User: How can a small helical binder cover a site where isoleucine, methionine and aromatic side chains lie beside acidic ones? It has to bury greasy surface without stranding charges away from water. The target is an Hpt domain-containing protein from Arcicella, possibly just one domain of it, and the starting design is a 92-residue minibinder.

Target: MSAISHPLLDSKYLHEIYGGDQSIIQIMFETFLEDSLTTWDEIYLAIEQKDFLKVGALSHQIKPSFSMVGLTQFHAKIQAFENLSKNNSSQEILMANYLELDTQVKEAKKVIETLLSEMN

Starting binder: MSLKEKVKKEKKKKFKKYKKILRRIFKIFKKRQSAGKEFLKLVKLTRKAYRKDMRILDKLGNGEELDEEDEESLEEIKELLEEVGELAAELE

In silico complex, binder last:
Amino acid sequence: MSAISHPLLDSKYLHEIYGGDQSIIQIMFETFLEDSLTTWDEIYLAIEQKDFLKVGALSHQIKPSFSMVGLTQFHAKIQAFENLSKNNSSQEILMANYLELDTQVKEAKKVIETLLSEMN
Amino acid sequence: MSLKEKVKKEKKKKFKKYKKILRRIFKIFKKRQSAGKEFLKLVKLTRKAYRKDMRILDKLGNGEELDEEDEESLEEIKELLEEVGELAAELE
Repeated sequence: MSAISHPLLDSKYLHEIYGGDQSIIQIMFETFLEDSLTTWDEIYLAIEQKDFLKVGALSHQIKPSFSMVGLTQFHAKIQAFENLSKNNSSQEILMANYLELDTQVKEAKKVIETLLSEMN
Repeated sequence: MSLKEKVKKEKKKKFKKYKKILRRIFKIFKKRQSAGKEFLKLVKLTRKAYRKDMRILDKLGNGEELDEEDEESLEEIKELLEEVGELAAELE
């Protein structure tokens, strides 16, 4: 059984948590795609609705999800976005930063989906 | 139903059980900033129980009888999952 390896994923951290158990990793990847990325999409809606408290709350909530699936580089990126939402940034600034980060999130999504397909 | 089919069905049932447990653990730590040691502990306890469950099912699928070590493993699975449940409830 091959180790999980991709530049976007922290392979050492994943092994530390999951010990190479692909069934467990599969469940965690699936949960991230279903639950955490749904929360990510809710941030878009909160920006559209000008609900800046909710933008901050959802950004704060979602940060650990990325780490739990080995996307550890995203923690700092989500933290920076959370800070923007809490420092009175305009809707336009928040949306521009969200969309730029969303490109990276969508890339990570594809990586995880591909790895899941290889596990099945 | 053949032995292989019965064991395959039981493996799917167990996988769904562990999936529910691991999803619960994930959601607990989705909202927490300090998901290090406690998250690792809960995942490791669950993995240990899962491995024991699957090993026992593999033996049964091979037509093997359970021995004393296997019966001890069944009790350990119960204890591990009780600990997971207690710790998870404490964190929720």

Reply: The binder lays two helices across the site, offering both hydrophobic and charged side chains. All structures and shifts in binding here are computed predictions, unconfirmed by measurement. Each candidate is built on and compared with the reference, meaning the best design so far.

User: Binder R47, in helix 2, forms a salt bridge with target D21, hydrogen-bonds to the I17 and Y18 backbone, and touches Y18 and I24. Is binding predicted to be better with R47->E?

Reply: No, worse. The glutamate touches target D21 and I24, but the hydrogen bonds are gone, and facing D21 with another acid probably turns attraction into repulsion.

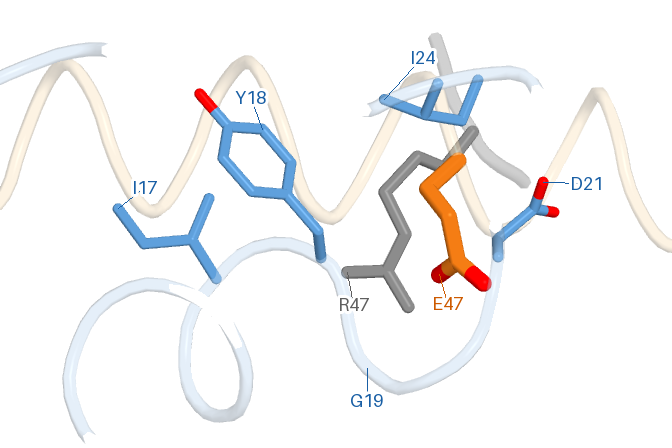
R47->E near target I17, Y18, D21 and I24, with the old side chain gray, the new one orange and target residues blue. Each close-up shows one of several predicted models, with close polar atoms joined by dashes; only those that persist from model to model count as bonds in the text.

User: Binder F39, in helix 2, rests against target I17, Y18, M28 and M68. Does F39->Y represent an improvement?

Reply: No, predicted binding is neither better nor worse. Tyrosine gains a hydrogen bond to target Y18 and loses contact with M28, effects that may cancel.

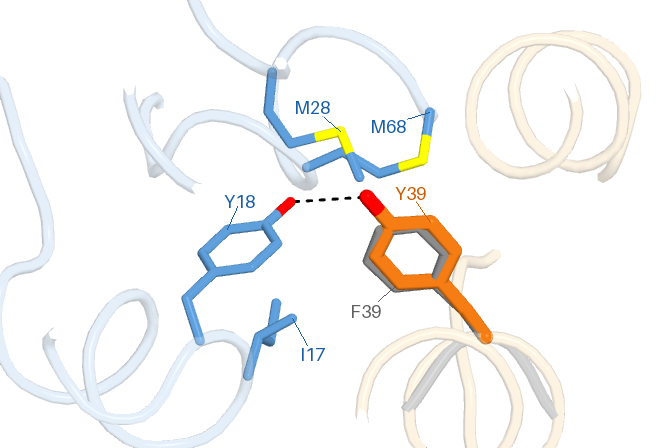
F39->Y with target I17, Y18, M28 and M68.

User: Binder K19, in helix 1, touches target I27 and pairs with E30. Is the K19->L candidate worse than the reference?

Reply: Yes, it is predicted to bind worse. Leucine still reaches target I27, so the missing salt bridge is the likely cost.

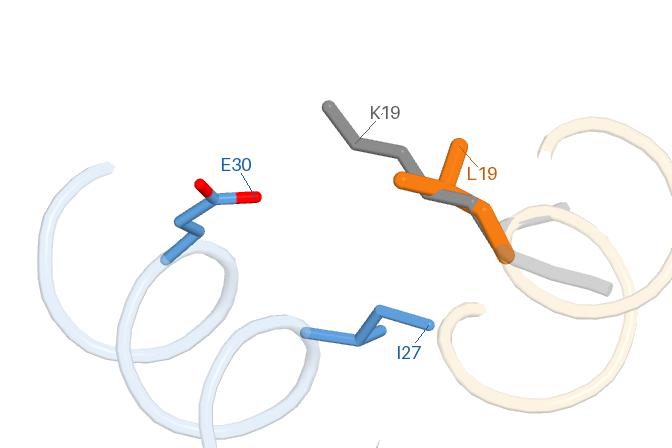
K19->L with target I27 and E30.

User: Binder K31, in helix 1, has no consistent partner on the target. Does the binder do better with K31->M?

Reply: No, modelled binding is about the same. Methionine reaches target Q61, but leaning on this polar side chain apparently adds little.

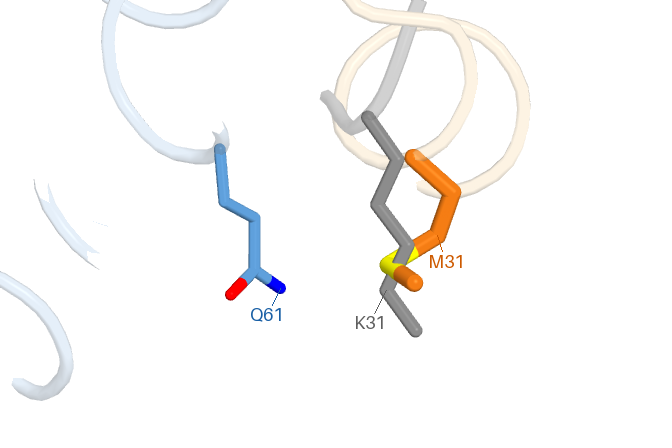
K31->M with target Q61.

User: Binder F26, in helix 1, sits among target M28, T31, F32, S65 and M68. Is F26->A an improvement?

Reply: No, a predicted regression. Alanine touches only target M68, while binder F29 loses target M68 and binder F39 loses target M28. Removing the ring probably leaves a cavity and loosens the surrounding packing.

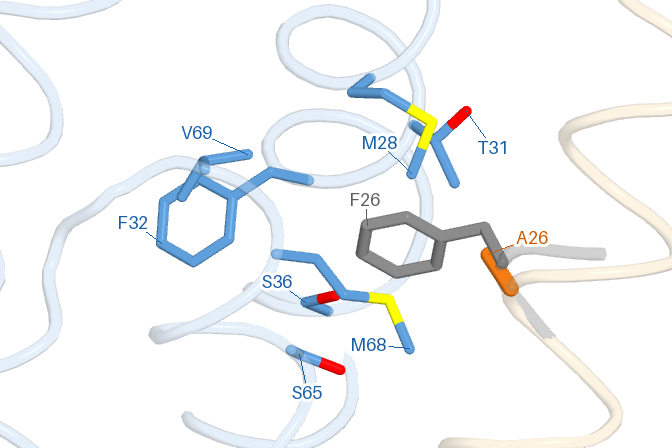
F26->A with target M28, T31, F32, S65 and M68.

User: With that same phenylalanine and its contacts as the starting point, does F26->Y make a worse binder?

Reply: No, it is predicted to bind better, and this candidate becomes the reference. The ring keeps target M28, T31, F32 and M68, gives up S65, and hydrogen-bonds to S36. Tyrosine seems to suit a largely hydrophobic pocket with a polar partner within reach.

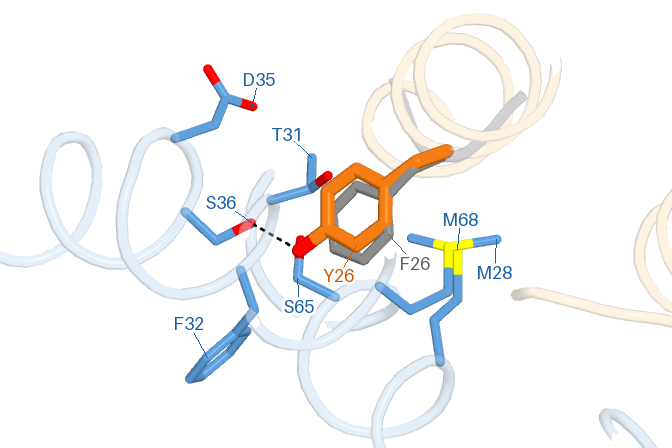
F26->Y with target M28, T31, F32, S36 and M68.

User: Binder F15, in helix 1, now lies against target S23 and I27. Is binding better with F15->Y?

Reply: No, it is computed to be about the same. The ring keeps both contacts, and its hydroxyl finds no evident partner.

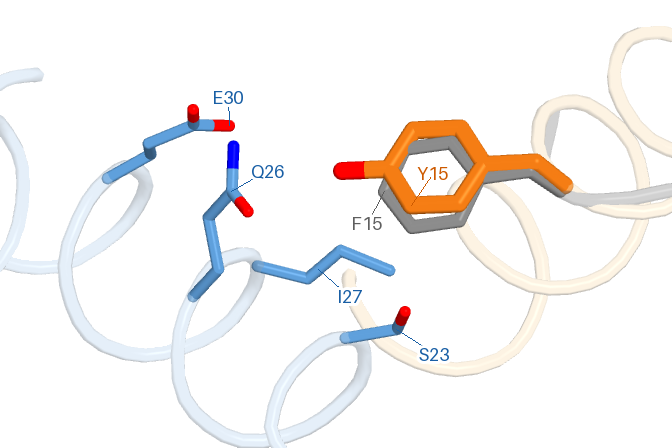
F15->Y with target S23, Q26, I27 and E30.

User: Binder Y26 occupies the pocket around target M28, T31, F32 and M68 and bonds to S36. Does Y26->R improve on that?

Reply: No, the prediction is a large regression. The candidate has no reliable modelled pose, so its contacts cannot be described. Putting a flexible, charged group into a mostly nonpolar pocket is a plausible cause.

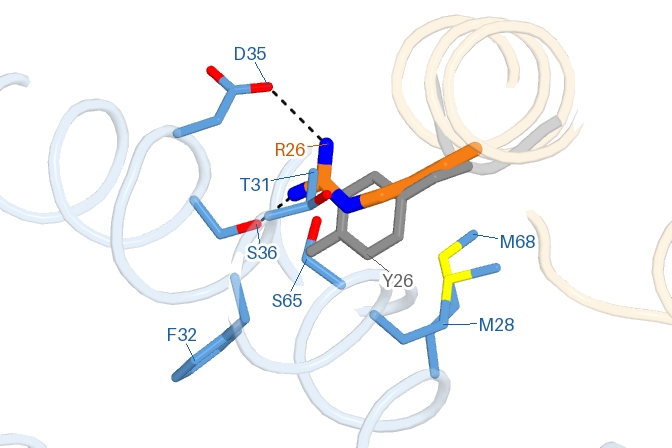
Y26->R with target M28, T31, F32, S36 and M68.

User: In the reference carrying Y26, binder R47 still pairs with target D21, bonds to the I17 backbone and touches Y18 and I24. Is R47->E worse in this setting?

Reply: Yes, predicted binding is again worse. Glutamate sits against target D21 and I24, binder F15 loses target S23, and binder F29 and A35 lose target M68. The charge clash appears to matter with either ring at binder position 26.

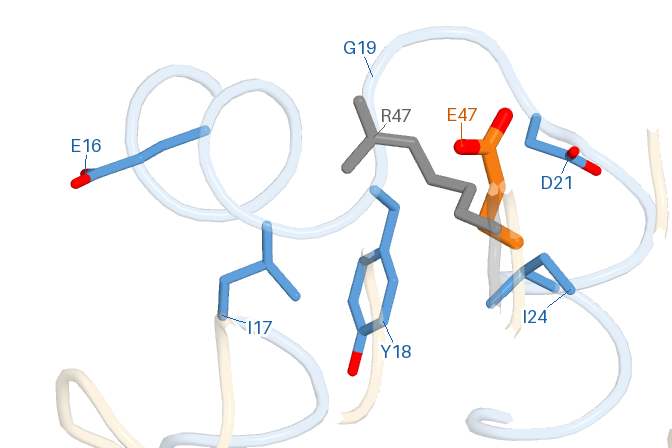
R47->E with target I17, Y18, D21 and I24.

User: Back at binder F15, which covers target S23 and I27, is binding better with F15->E?

Reply: No, it is expected to be worse. Glutamate makes no lasting contact, binder R47 loses its bond to the target I17 backbone, and binder Y50 leaves target I24. A carboxylate is probably poor cover for the nonpolar target I27.

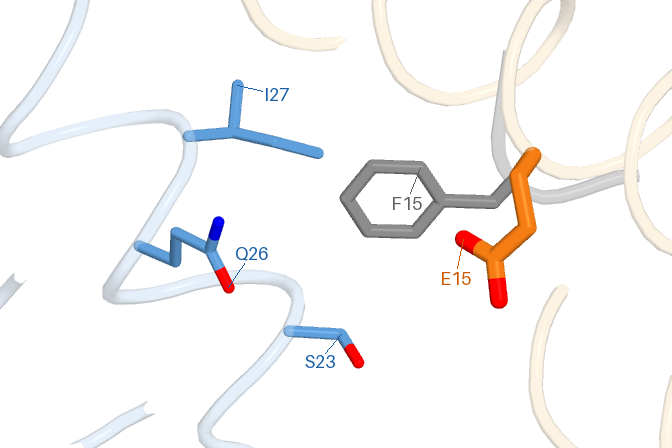
F15->E with target S23, Q26 and I27.

User: Binder F39 currently touches target I17, M28 and M68. Is the F39->H candidate an improvement?

Reply: No, a regression in modelled binding. Histidine meets target I17, Y18 and M68 but not M28, and binder F15, A35 and V43 lose target S23, M68 and I17, respectively. Tyrosine also gives up M28 without a penalty, so histidine's smaller, more polar ring is the likelier problem.

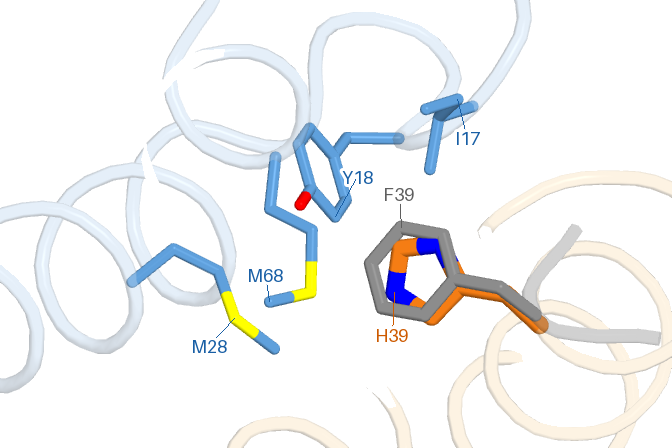
F39->H with target I17, Y18, M28 and M68.

User: Binder L22, in helix 1, nestles against target I24, I27 and M28. Is the binder worse after L22->Y?

Reply: Yes, it is predicted to bind worse. Tyrosine keeps those partners and binder F39 gains target Y18, but binder A35, F39 and V43 lose target M68, M28 and I17, respectively. The extra bulk may disturb how the neighboring helix sits.

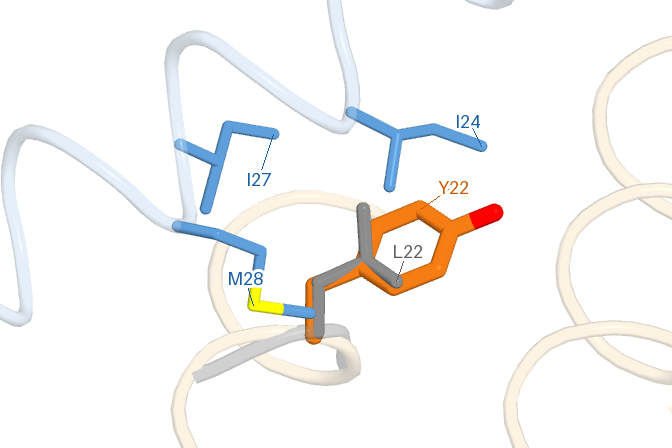
L22->Y with target I24, I27 and M28.

User: Does binding improve when F15->N replaces the binder's ring over target S23 and I27?

Reply: No, it is computed to be worse. Asparagine finds no stable contact, and binder Y50 no longer rests on target S23 and I24. Since a neutral amide and an acid both fare worse while tyrosine is tolerated, losing the ring's broad nonpolar surface is the likely common cause.

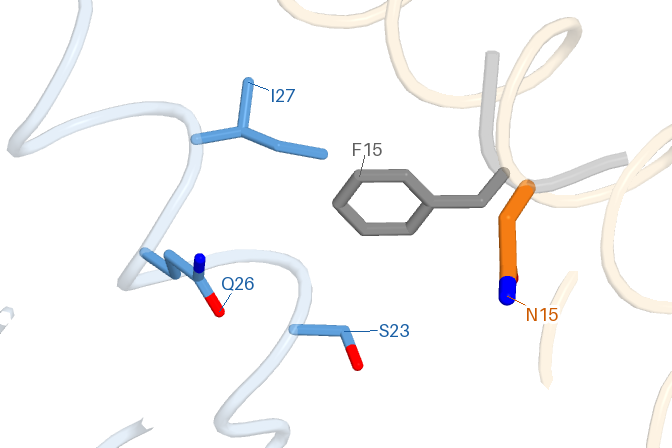
F15->N with target S23, Q26 and I27.

User: Binder Q33, in the loop after helix 1, touches and hydrogen-bonds to target H60. Does Q33->G represent an improvement?

Reply: Yes, a large predicted improvement, so the reference now carries F26->Y + Q33->G. Glycine only grazes target H60, Q61, K63 and P64. Binder Y26 gains contact with target S65 and binder K30 with target S36, while binder F29 loses target M68 and binder Y50 loses target S23. These contacts alone do not explain so large a gain. Perhaps glycine's small size or backbone freedom lets helix 1 settle better.

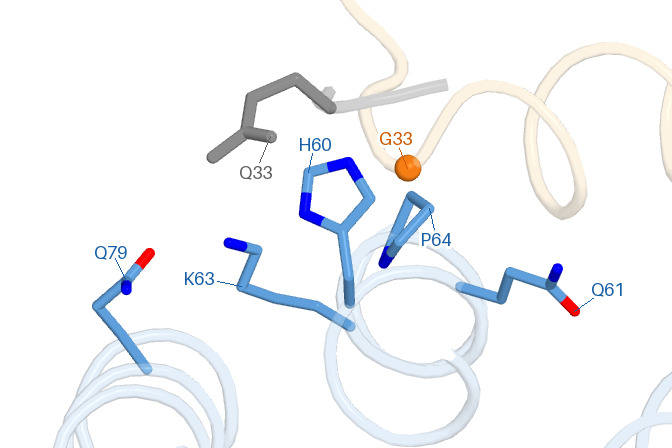
Q33->G with target H60, Q61, K63 and P64.

User: Binder R32, at the end of helix 1, just brushes target H60. Is R32->K worse than the reference?

Reply: No, predicted binding is about the same. Lysine keeps both the charge and the glancing contact, so the target probably sees little difference.

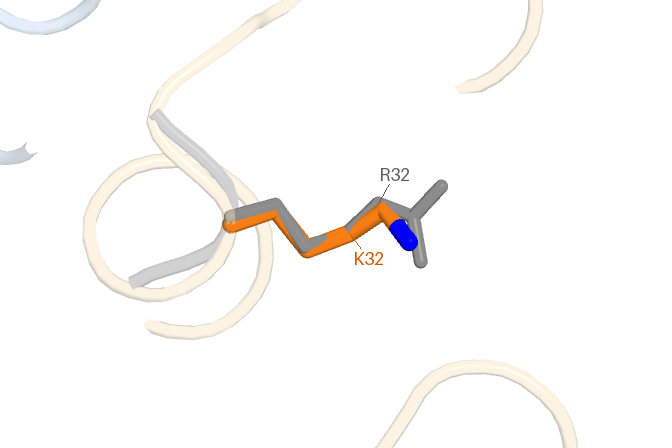
R32->K, with no target residue near enough to be drawn.

User: Binder L40, in helix 2, leans on target I17. Is binding better with L40->V?

Reply: No, about the same in the predictions. The shorter valine scarcely reaches target I17, which suggests that this contact contributes little.

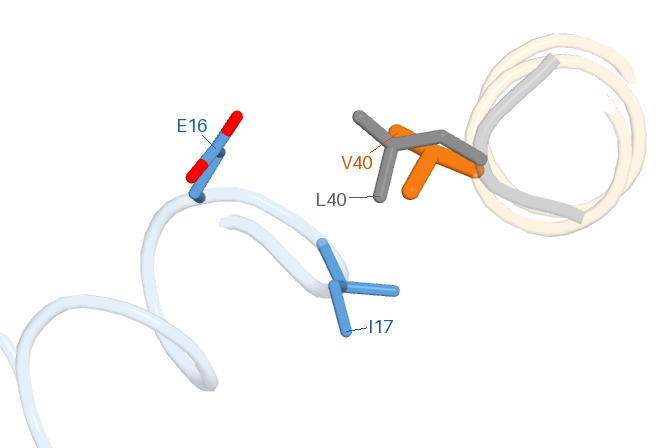
L40->V with target E16 and I17.

User: Binder R51, in helix 2, forms a salt bridge with target D21. Is R51->D an improvement?

Reply: No, computed binding is neither better nor worse. Aspartate puts a like charge near target D21, and binder R47 also loses its salt bridge and packing there. The contacts do not explain why this is tolerated. It does hint that binder R47 matters for more than charge pairing, perhaps through its hydrogen bonds to the target backbone.

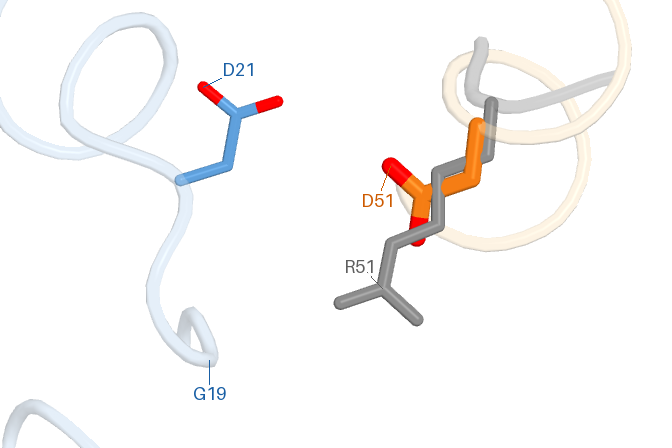
R51->D with target G19 and D21.

User: Which design comes out best overall?

Reply: The one carrying F26->Y + Q33->G. It is predicted to bind far better than the start, and its interface is modelled with confidence.

Final binder: MSLKEKVKKEKKKKFKKYKKILRRIYKIFKKRGSAGKEFLKLVKLTRKAYRKDMRILDKLGNGEELDEEDEESLEEIKELLEEVGELAAELE

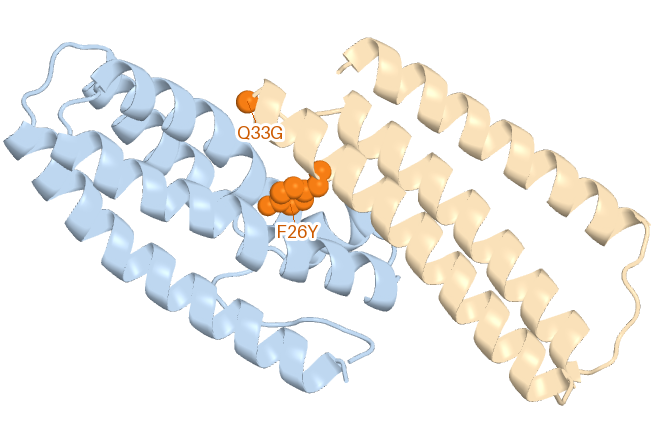
The final complex, with the target pale blue, the binder pale orange and the changes F26->Y + Q33->G as orange spheres.

User: What does this target want from a binder?

Reply: The predictions favor a closely fitted hydrophobic center with well-placed polar groups. Binder position 26 does best with tyrosine, which in the final model lies among target M28, T31, F32 and M68 and hydrogen-bonds to S36 and S65. Binder positions 15 and 39 accept phenylalanine or tyrosine, the former position covering target I27 and the latter I17 and M68. Position 22 prefers leucine to tyrosine, and loop position 33 strongly prefers glycine to glutamine.

Around that center, they favor binder K19 facing target E30, and binder R47 reaching target D21 and the I17 and Y18 backbone. Binder R23 and K30 also pair with target E34 and D35, though no candidate tests them. Binder positions 31, 32, 40 and 51 each tolerate the one change tried.

For predicted binding, the binder changes to avoid are alanine or especially arginine at 26, small polar or acidic residues at 15, histidine at 39, a bulky ring at 22, loss of the charge at 19 and an acid at 47.